Researcher: The target is a Cupin type-2 domain-containing protein.

Target sequence: MGEHSQAVITTAEERPLEEWNDPSRGRISWHTLFSSDRTPTDSMTAGVAEIAPGSGALQPHRHEQPEIYFILEGTGILTVDGRETAVTTGTAVFIPSNAEHGIRNDSNANVKLLYVFPTGSFEDVVYRFGED

Starting minibinder sequence: MSLREKLEEIGEEMYEPAKSGRIIMVSKDAEKLGLSDKAIIAFNRYLKKYIKEGELSKEEVIEKAVEDTVKELD

Predicted starting complex, target first:
């Protein structure tokens, strides 16, 4: 049998902060926990995103990979294929392949979520912000 | 449009993201080109390759990346 990869243990705070702040993509920040272009990991990409109160949002978009959100903190408005649902701490979301989705924070508190893709690197994921 | 023509058209908007090593994004306008994820990912990889080599202008990087992507996929 071959050798096994080693466990990688990290925290969001140990990872660089990344962010978008523009009308087409939204106002959102995140820390990439695992992505093979940045960590010695494979098969899965994951991170922790934060959506600031008031005007914070990730605008509707789609990508071929399905995705899991798990809400760590706060209450946001999730949109999937045009349908809005309030999501709060402890909510898990499965987003199917190519489903258009976004999340916004209309509240006065931070929203924090874990996101997971079943692919090894963020570079595998093509974000499409089309209106269709 | 051919694959080559589509890649030539999207090259301008993809250059800077490839240079920064960030998330791959397709604008609303570029979505109409109908490029597959496979094509976009390969194109991004070739853009990064030629940018890293550091010897070419933006236009030359795009041209070479288009050539290699078309060869790989067709």
């Amino acid at each position: 049998m071959g050798e096994h990869s080693q466990a990688v243990i990290t925290t969001a705070e140990e990872r660089p902060l990344e962010e978008w702040n523009d009308p087409s993509r939204g106002r959102i920040s995140w820390h990439t926990l695992f992505s093979s272009d940045r960590t010695p990991t494979d098969s899965m990409t994951a991170g922790v995103a934060e959506i600031a109160p008031g005007s914070g949002a990730l605008q509707p978009h789609r990508h071929e990979q399905p995705e899991i959100y798990f809400i760590l903190e706060g209450t946001g408005i999730l949109t999937v294929d045009g349908r809005e649902t309030a999501v709060t701490t402890g909510t898990a979301v499965f987003i199917p392949s190519n489903a258009e989705h976004g999340i916004r924070n209309d509240s006065n508190a931070n929203v924090k979520l874990l996101y997971v893709f079943p692919t090894g690197s963020f570079e595998d994921v093509v974000y499409r912000f089309g209106e269709d | 449009m051919s694959l080559r023509e589509k890649l030539e058209e999207i090259g301008e908007e993809m250059y800077e993201p490839a240079k920064s090593g960030r998330i791959i994004m397709v604008s609303k306008d570029a979505e109409k080109l109908g490029l597959s994820d496979k094509a976009i990912i390969a194109f991004n990889r070739y853009l990064k390759k030629y940018i890293k080599e550091g010897e070419l202008s933006k236009e030359e990087v795009i041209e070479k990346a288009v050539e290699d992507t078309v060869k790989e996929l067709d």

Modeller: Every structure and every shift in binding here is a prediction, not a measurement.

Researcher: I only have budget for binder changes that improve binding. Does the first trial, V26->L/I41->R, qualify?

Modeller: It doesn't; predicted binding falls sharply, so the starting design remains the baseline. Binder strand residue V26 forms backbone hydrogen bonds with target Y127 and F129 and rests against R128, while helix residue I41 lies on target D124 and V126. The variant cannot be placed reliably, so its contacts offer no explanation.

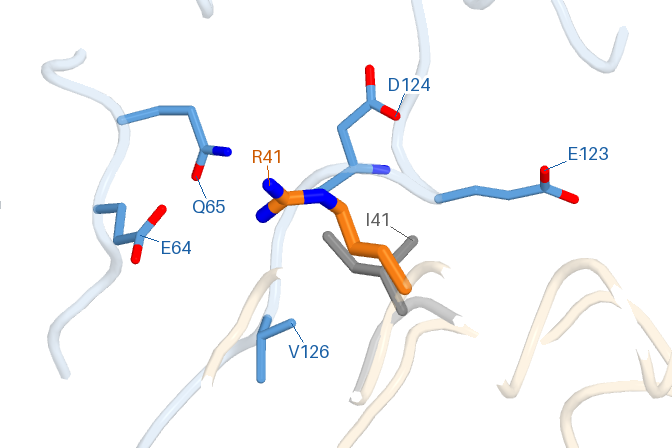
I41->R near target E123, D124 and V126, with the old side chain gray, the new one orange and target residues blue. Only one of the repeated predictions is pictured each time, with dashes for its possible hydrogen bonds; a bond that most other predictions lack is treated as absent in the text.

Researcher: Is R22->P/E31->D an upgrade or a downgrade?

Modeller: A predicted upgrade, and it becomes the baseline. Binder loop residue R22 sits near target R38, another positive charge; proline touches R38 without that repulsion. On a binder helix, D31 keeps the salt bridges E31 makes with target R62 and R128. Binder K48 loses its salt bridge to target E123. This trial alone cannot divide the credit.

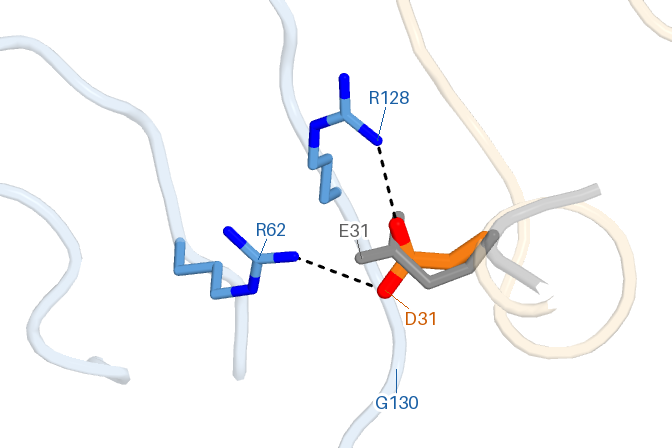
E31->D beside target R62 and R128.

Researcher: Evaluate the effect of M25->A on affinity.

Modeller: Predicted affinity increases, and A25 joins the baseline. From the binder strand, methionine reaches target W20, R25 and F129, whereas alanine here touches just F129. Perhaps the long side chain crowds this spot and a methyl group lets the strand settle.

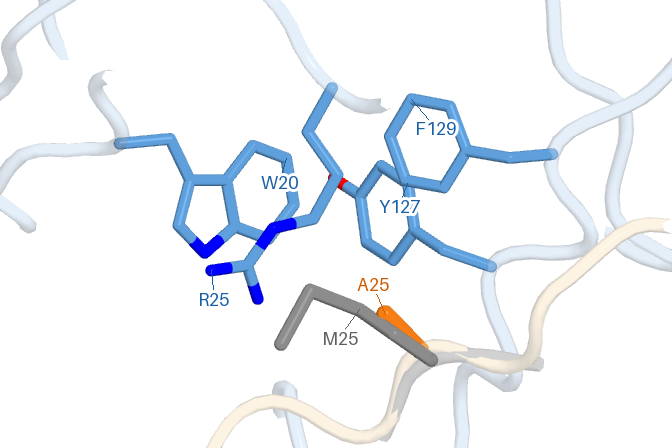
M25->A among target W20, R25 and F129.

Researcher: Does G21->T/K28->Y earn a place in my budget?

Modeller: It does; computed binding goes up, and both changes enter the baseline. In the binder loop, G21 has no lasting contact and threonine only grazes target E18. At helix position 28, tyrosine keeps lysine's backbone hydrogen bond to target F129 and its contacts with G130 and E131. Such similar contacts leave the gain unexplained.

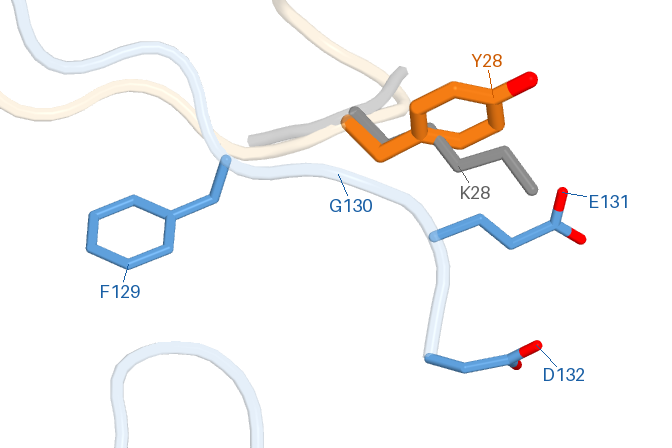
K28->Y beside target F129, G130 and E131.

Researcher: For binding, is D31->E a step up or down?

Modeller: A large predicted step down, so D31 stays. The binder's aspartate forms salt bridges with target R62 and R128, which glutamate now scarcely touches. The charge is identical, suggesting that the shorter side chain fits this baseline better, although glutamate makes both bridges in the starting design.

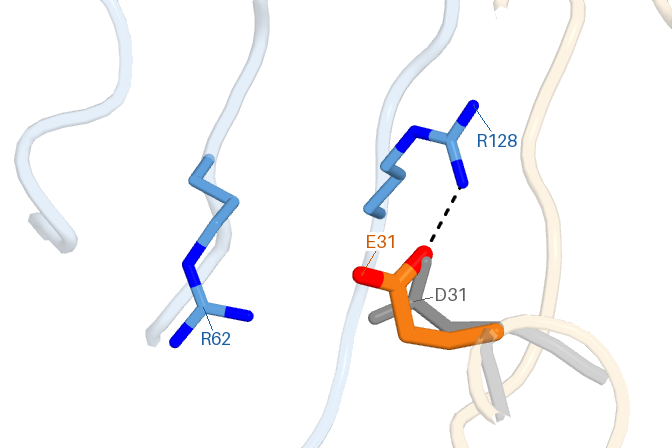
D31->E beside target R62 and R128.

Researcher: What does I40->Y do to affinity?

Modeller: Modelled affinity drops steeply, and the baseline holds. Binder helix residue I40 rests on target V126; tyrosine keeps that contact and also reaches R128. The bulky ring may disturb this target arginine, which pairs with binder D31 and D37.

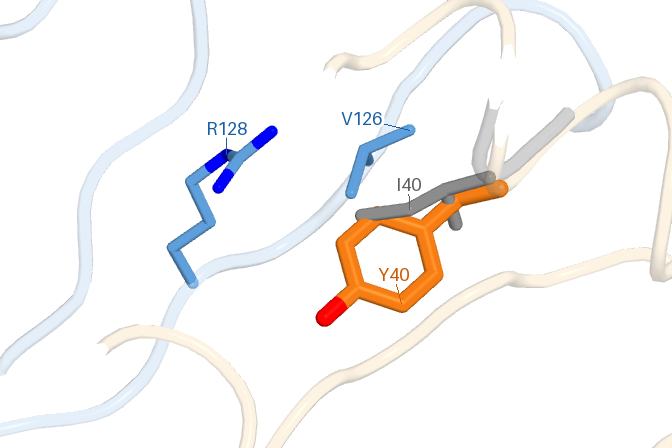
I40->Y near target V126 and R128.

Researcher: Does D31->Y/I41->R qualify for the budget?

Modeller: It doesn't; predicted binding is far weaker. Binder Y31 touches target R62 and R128 and hydrogen-bonds to R62, but cannot replace aspartate's salt bridges. Binder R41 gains a hydrogen bond to the backbone of target D124 and loses isoleucine's contact with V126. Either loss could matter.

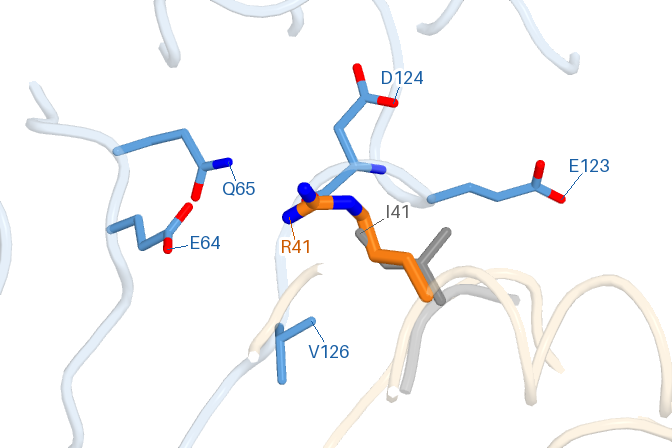
I41->R near target E64, D124 and V126.

Researcher: Upgrade or downgrade for S36->Y/I41->L?

Modeller: A severe predicted downgrade, so neither is kept. Binder loop residue S36 only brushes target R128, and I41 sits against target D124 and V126. No dependable bound arrangement emerges for the variant, leaving the cause open.

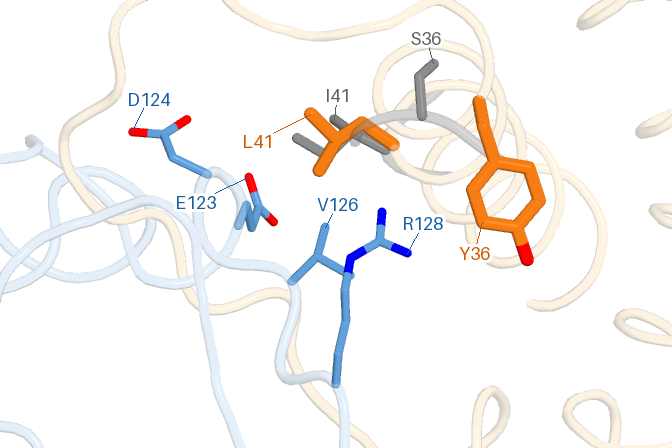
S36->Y/I41->L laid onto the earlier design's pose, near target D124, V126 and R128.

Researcher: Evaluate I41->N on its own.

Modeller: Computed affinity decreases greatly, so I41 stays. Where the binder's isoleucine nestles against target D124 and V126, asparagine merely skims them and E123. A polar amide is probably a poor substitute for hydrocarbon next to that valine.

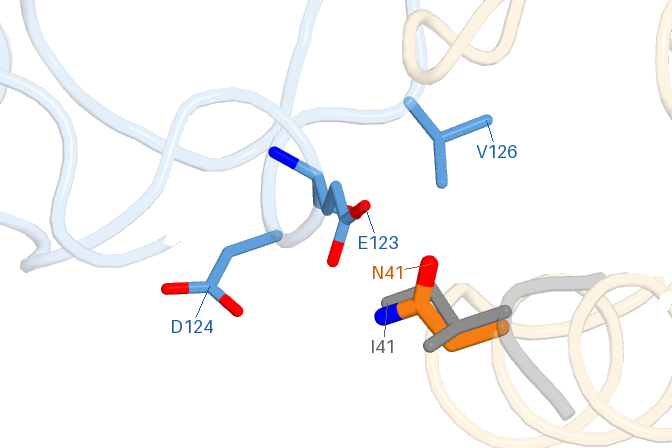
I41->N beside target E123, D124 and V126.

Researcher: Is P22->W/A25->W worth paying for?

Modeller: No; predicted binding goes down a long way. Binder P22 makes only glancing contacts, including target R38, while W22 lies against target W30 and F122. Binder A25 touches target W20 and F129 in this baseline, and W25 adds R25 and Y127. Crowding at 25 would fit the methionine result, but W22 may also contribute.

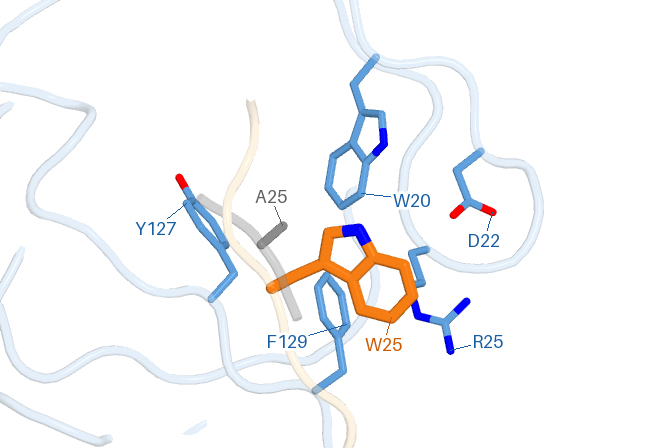
A25->W among target W20, R25, Y127 and F129.

Researcher: Is I23->V an upgrade or a downgrade?

Modeller: Neither; the prediction is a sideways move, and I23 stays. Both side chains reach from the binder loop to target W20, W30, F122 and Y127, so this aromatic cluster seems to tolerate a slightly smaller hydrophobic residue. Binder K48 regains its salt bridge to target E123, with no net benefit.

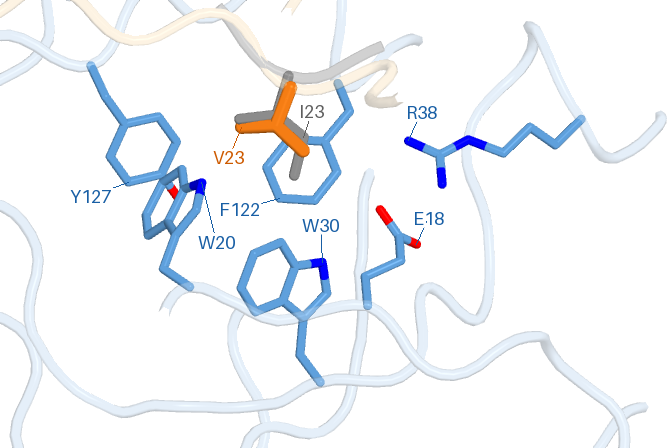
I23->V among target W20, W30, F122 and Y127.

Researcher: How does I23->Q affect affinity?

Modeller: Predicted affinity decreases, and the baseline stands. Binder Q23 still touches target W20, W30 and F122 and adds a hydrogen bond to E18, but loses Y127. The new bond apparently fails to repay the cost of putting a polar group among aromatic rings.

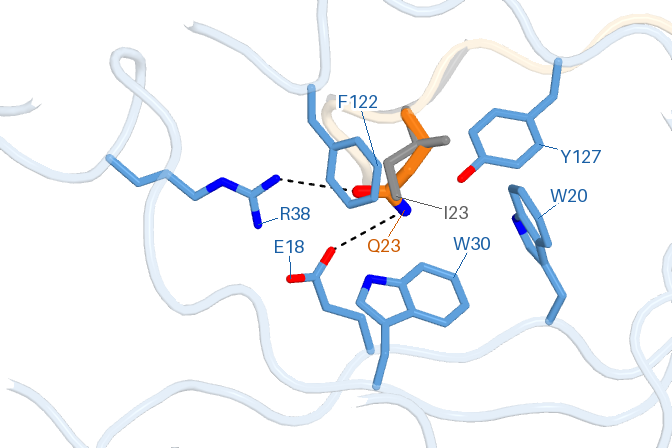
I23->Q near target E18, W20, W30, F122 and Y127.

Researcher: Does I23->N/I24->Y make the budget?

Modeller: It doesn't; modelled binding falls heavily. Binder N23 loses steady contact with the aromatic cluster. On the binder strand, Y24 keeps the backbone hydrogen bond to target Y127 but loses isoleucine's contact with V126. Binder A25 newly touches target R25, which seems little compensation for the lost hydrophobic packing.

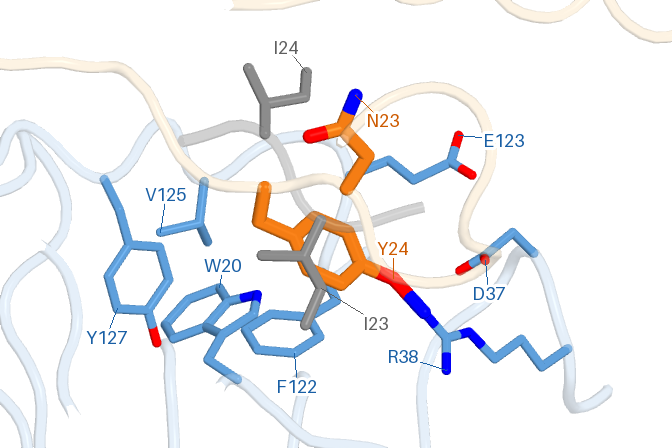
I23->N/I24->Y near target W20, F122 and Y127.

Researcher: Which way does P22->K/Y28->N move binding?

Modeller: Down, by prediction, so neither carries forward. Binder K22 loses proline's light contacts and returns positive charge to the loop near target R38, which may be unfavorable. Binder N28 retains tyrosine's contacts with target F129, G130 and E131. Neither change can be singled out.

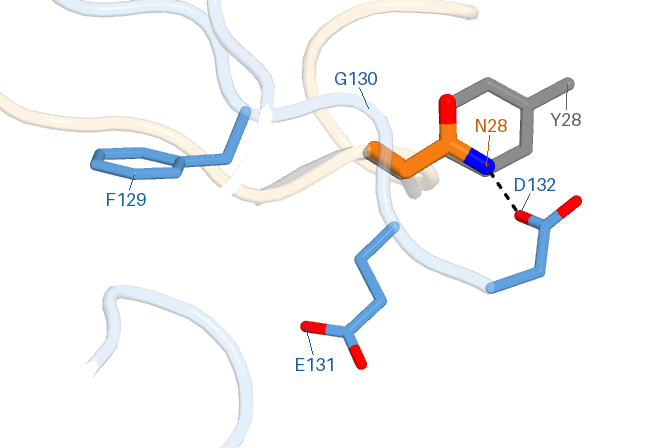
Y28->N beside target F129, G130 and E131.

Researcher: Evaluate the effect of I24->V/D68->K.

Modeller: Expected affinity decreases, leaving the baseline unchanged. Like isoleucine, binder V24 touches target V126 and bonds to the backbone of Y127. Binder helix position 68 has no persistent target contact with either side chain. The contacts don't account for this loss.

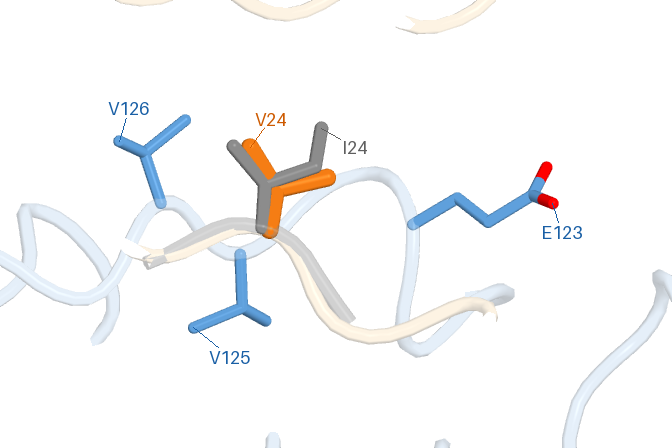
I24->V near target E123, V125 and V126.

Researcher: Would I24->T/V26->L qualify as an improvement?

Modeller: No; predicted binding is much weaker. The binder strand keeps its backbone hydrogen bonds, but T24 loses target V126, and L26 leans on target V126 instead of R128. Binder K48 recovers its bridge to target E123. Polarity at 24, bulk at 26 or both may spoil the fit.

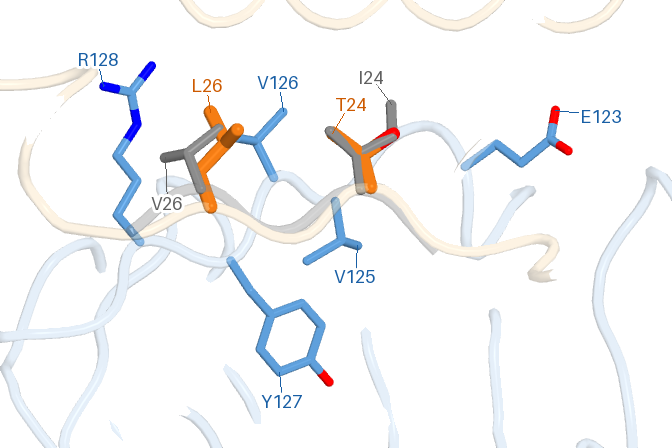
I24->T/V26->L along target V126, Y127 and R128.

Researcher: Is Y28->L/D37->E an upgrade or a downgrade?

Modeller: A large computed downgrade, and the baseline holds. Binder Y28 lies along target F129 to E131. Binder helix residue D37 forms a salt bridge with target R128 and touches V126 and the like-charged E64. The variant's placement is too uncertain to show what becomes of these contacts.

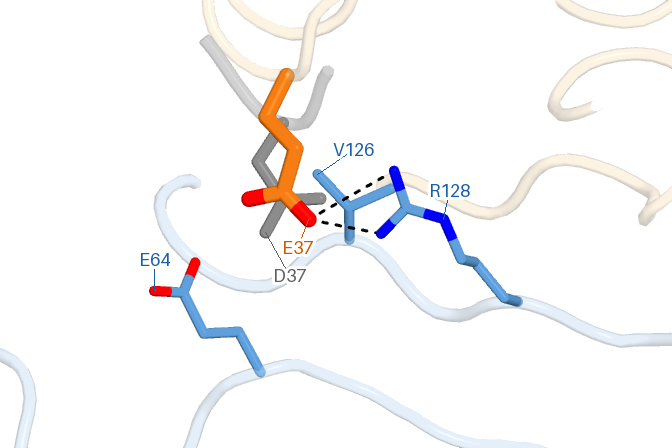
D37->E near target E64, V126 and R128.

Researcher: What is the effect of I24->L/Y28->P on affinity?

Modeller: Predicted affinity decreases sharply, so neither is adopted. Binder L24 preserves isoleucine's contacts with target V126 and Y127. Binder P28 touches target F129, G130 and E131 but loses the backbone hydrogen bond to F129. Proline's lack of an amide hydrogen is a plausible cause, though this trial doesn't isolate it.

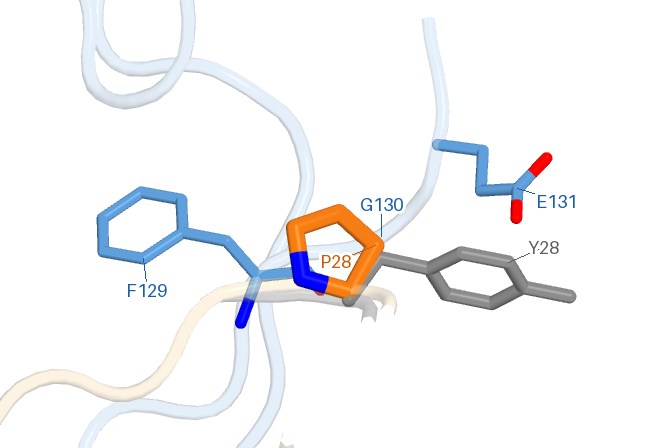
Y28->P beside target F129, G130 and E131.

Researcher: Which design is best overall?

Modeller: The one carrying G21->T/R22->P/M25->A/K28->Y/E31->D. It is predicted to bind far better than the start, with a confidently modelled interface.

Final sequence: MSLREKLEEIGEEMYEPAKSTPIIAVSYDADKLGLSDKAIIAFNRYLKKYIKEGELSKEEVIEKAVEDTVKELD

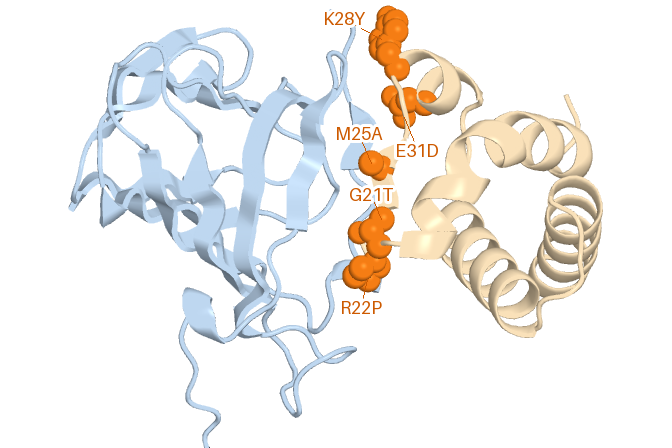
The whole final complex, with the target pale blue, the binder pale orange and side chains that differ from the start as orange spheres.

Researcher: What does this target want from a binder?

Modeller: The predictions favor backbone pairing with target Y127 and F129 through binder positions 24, 26 and 28, surrounded by compact hydrophobic side chains. That means isoleucine or valine at 23 for the target's aromatic cluster, a small alanine at 25, and binder I24, I40 and I41 around target V126, with binder V26 against target R128.

They also favor aspartate at 31 for target R62 and R128, the latter further held by binder D37 and the backbone of L35. Binder T21, P22 and Y28 belong to improving pairs, but their individual contributions are unresolved.

The predictions argue against polar amides at 23 or 41, a longer acid at 31 in this design, and bulky residues at 25 or 40. Paired changes also cast doubt on positive charge at 22, proline at 28 and replacements for I24 or V26. Touching more target residues is no guarantee of better predicted binding; a close fit in size and chemistry appears to matter more.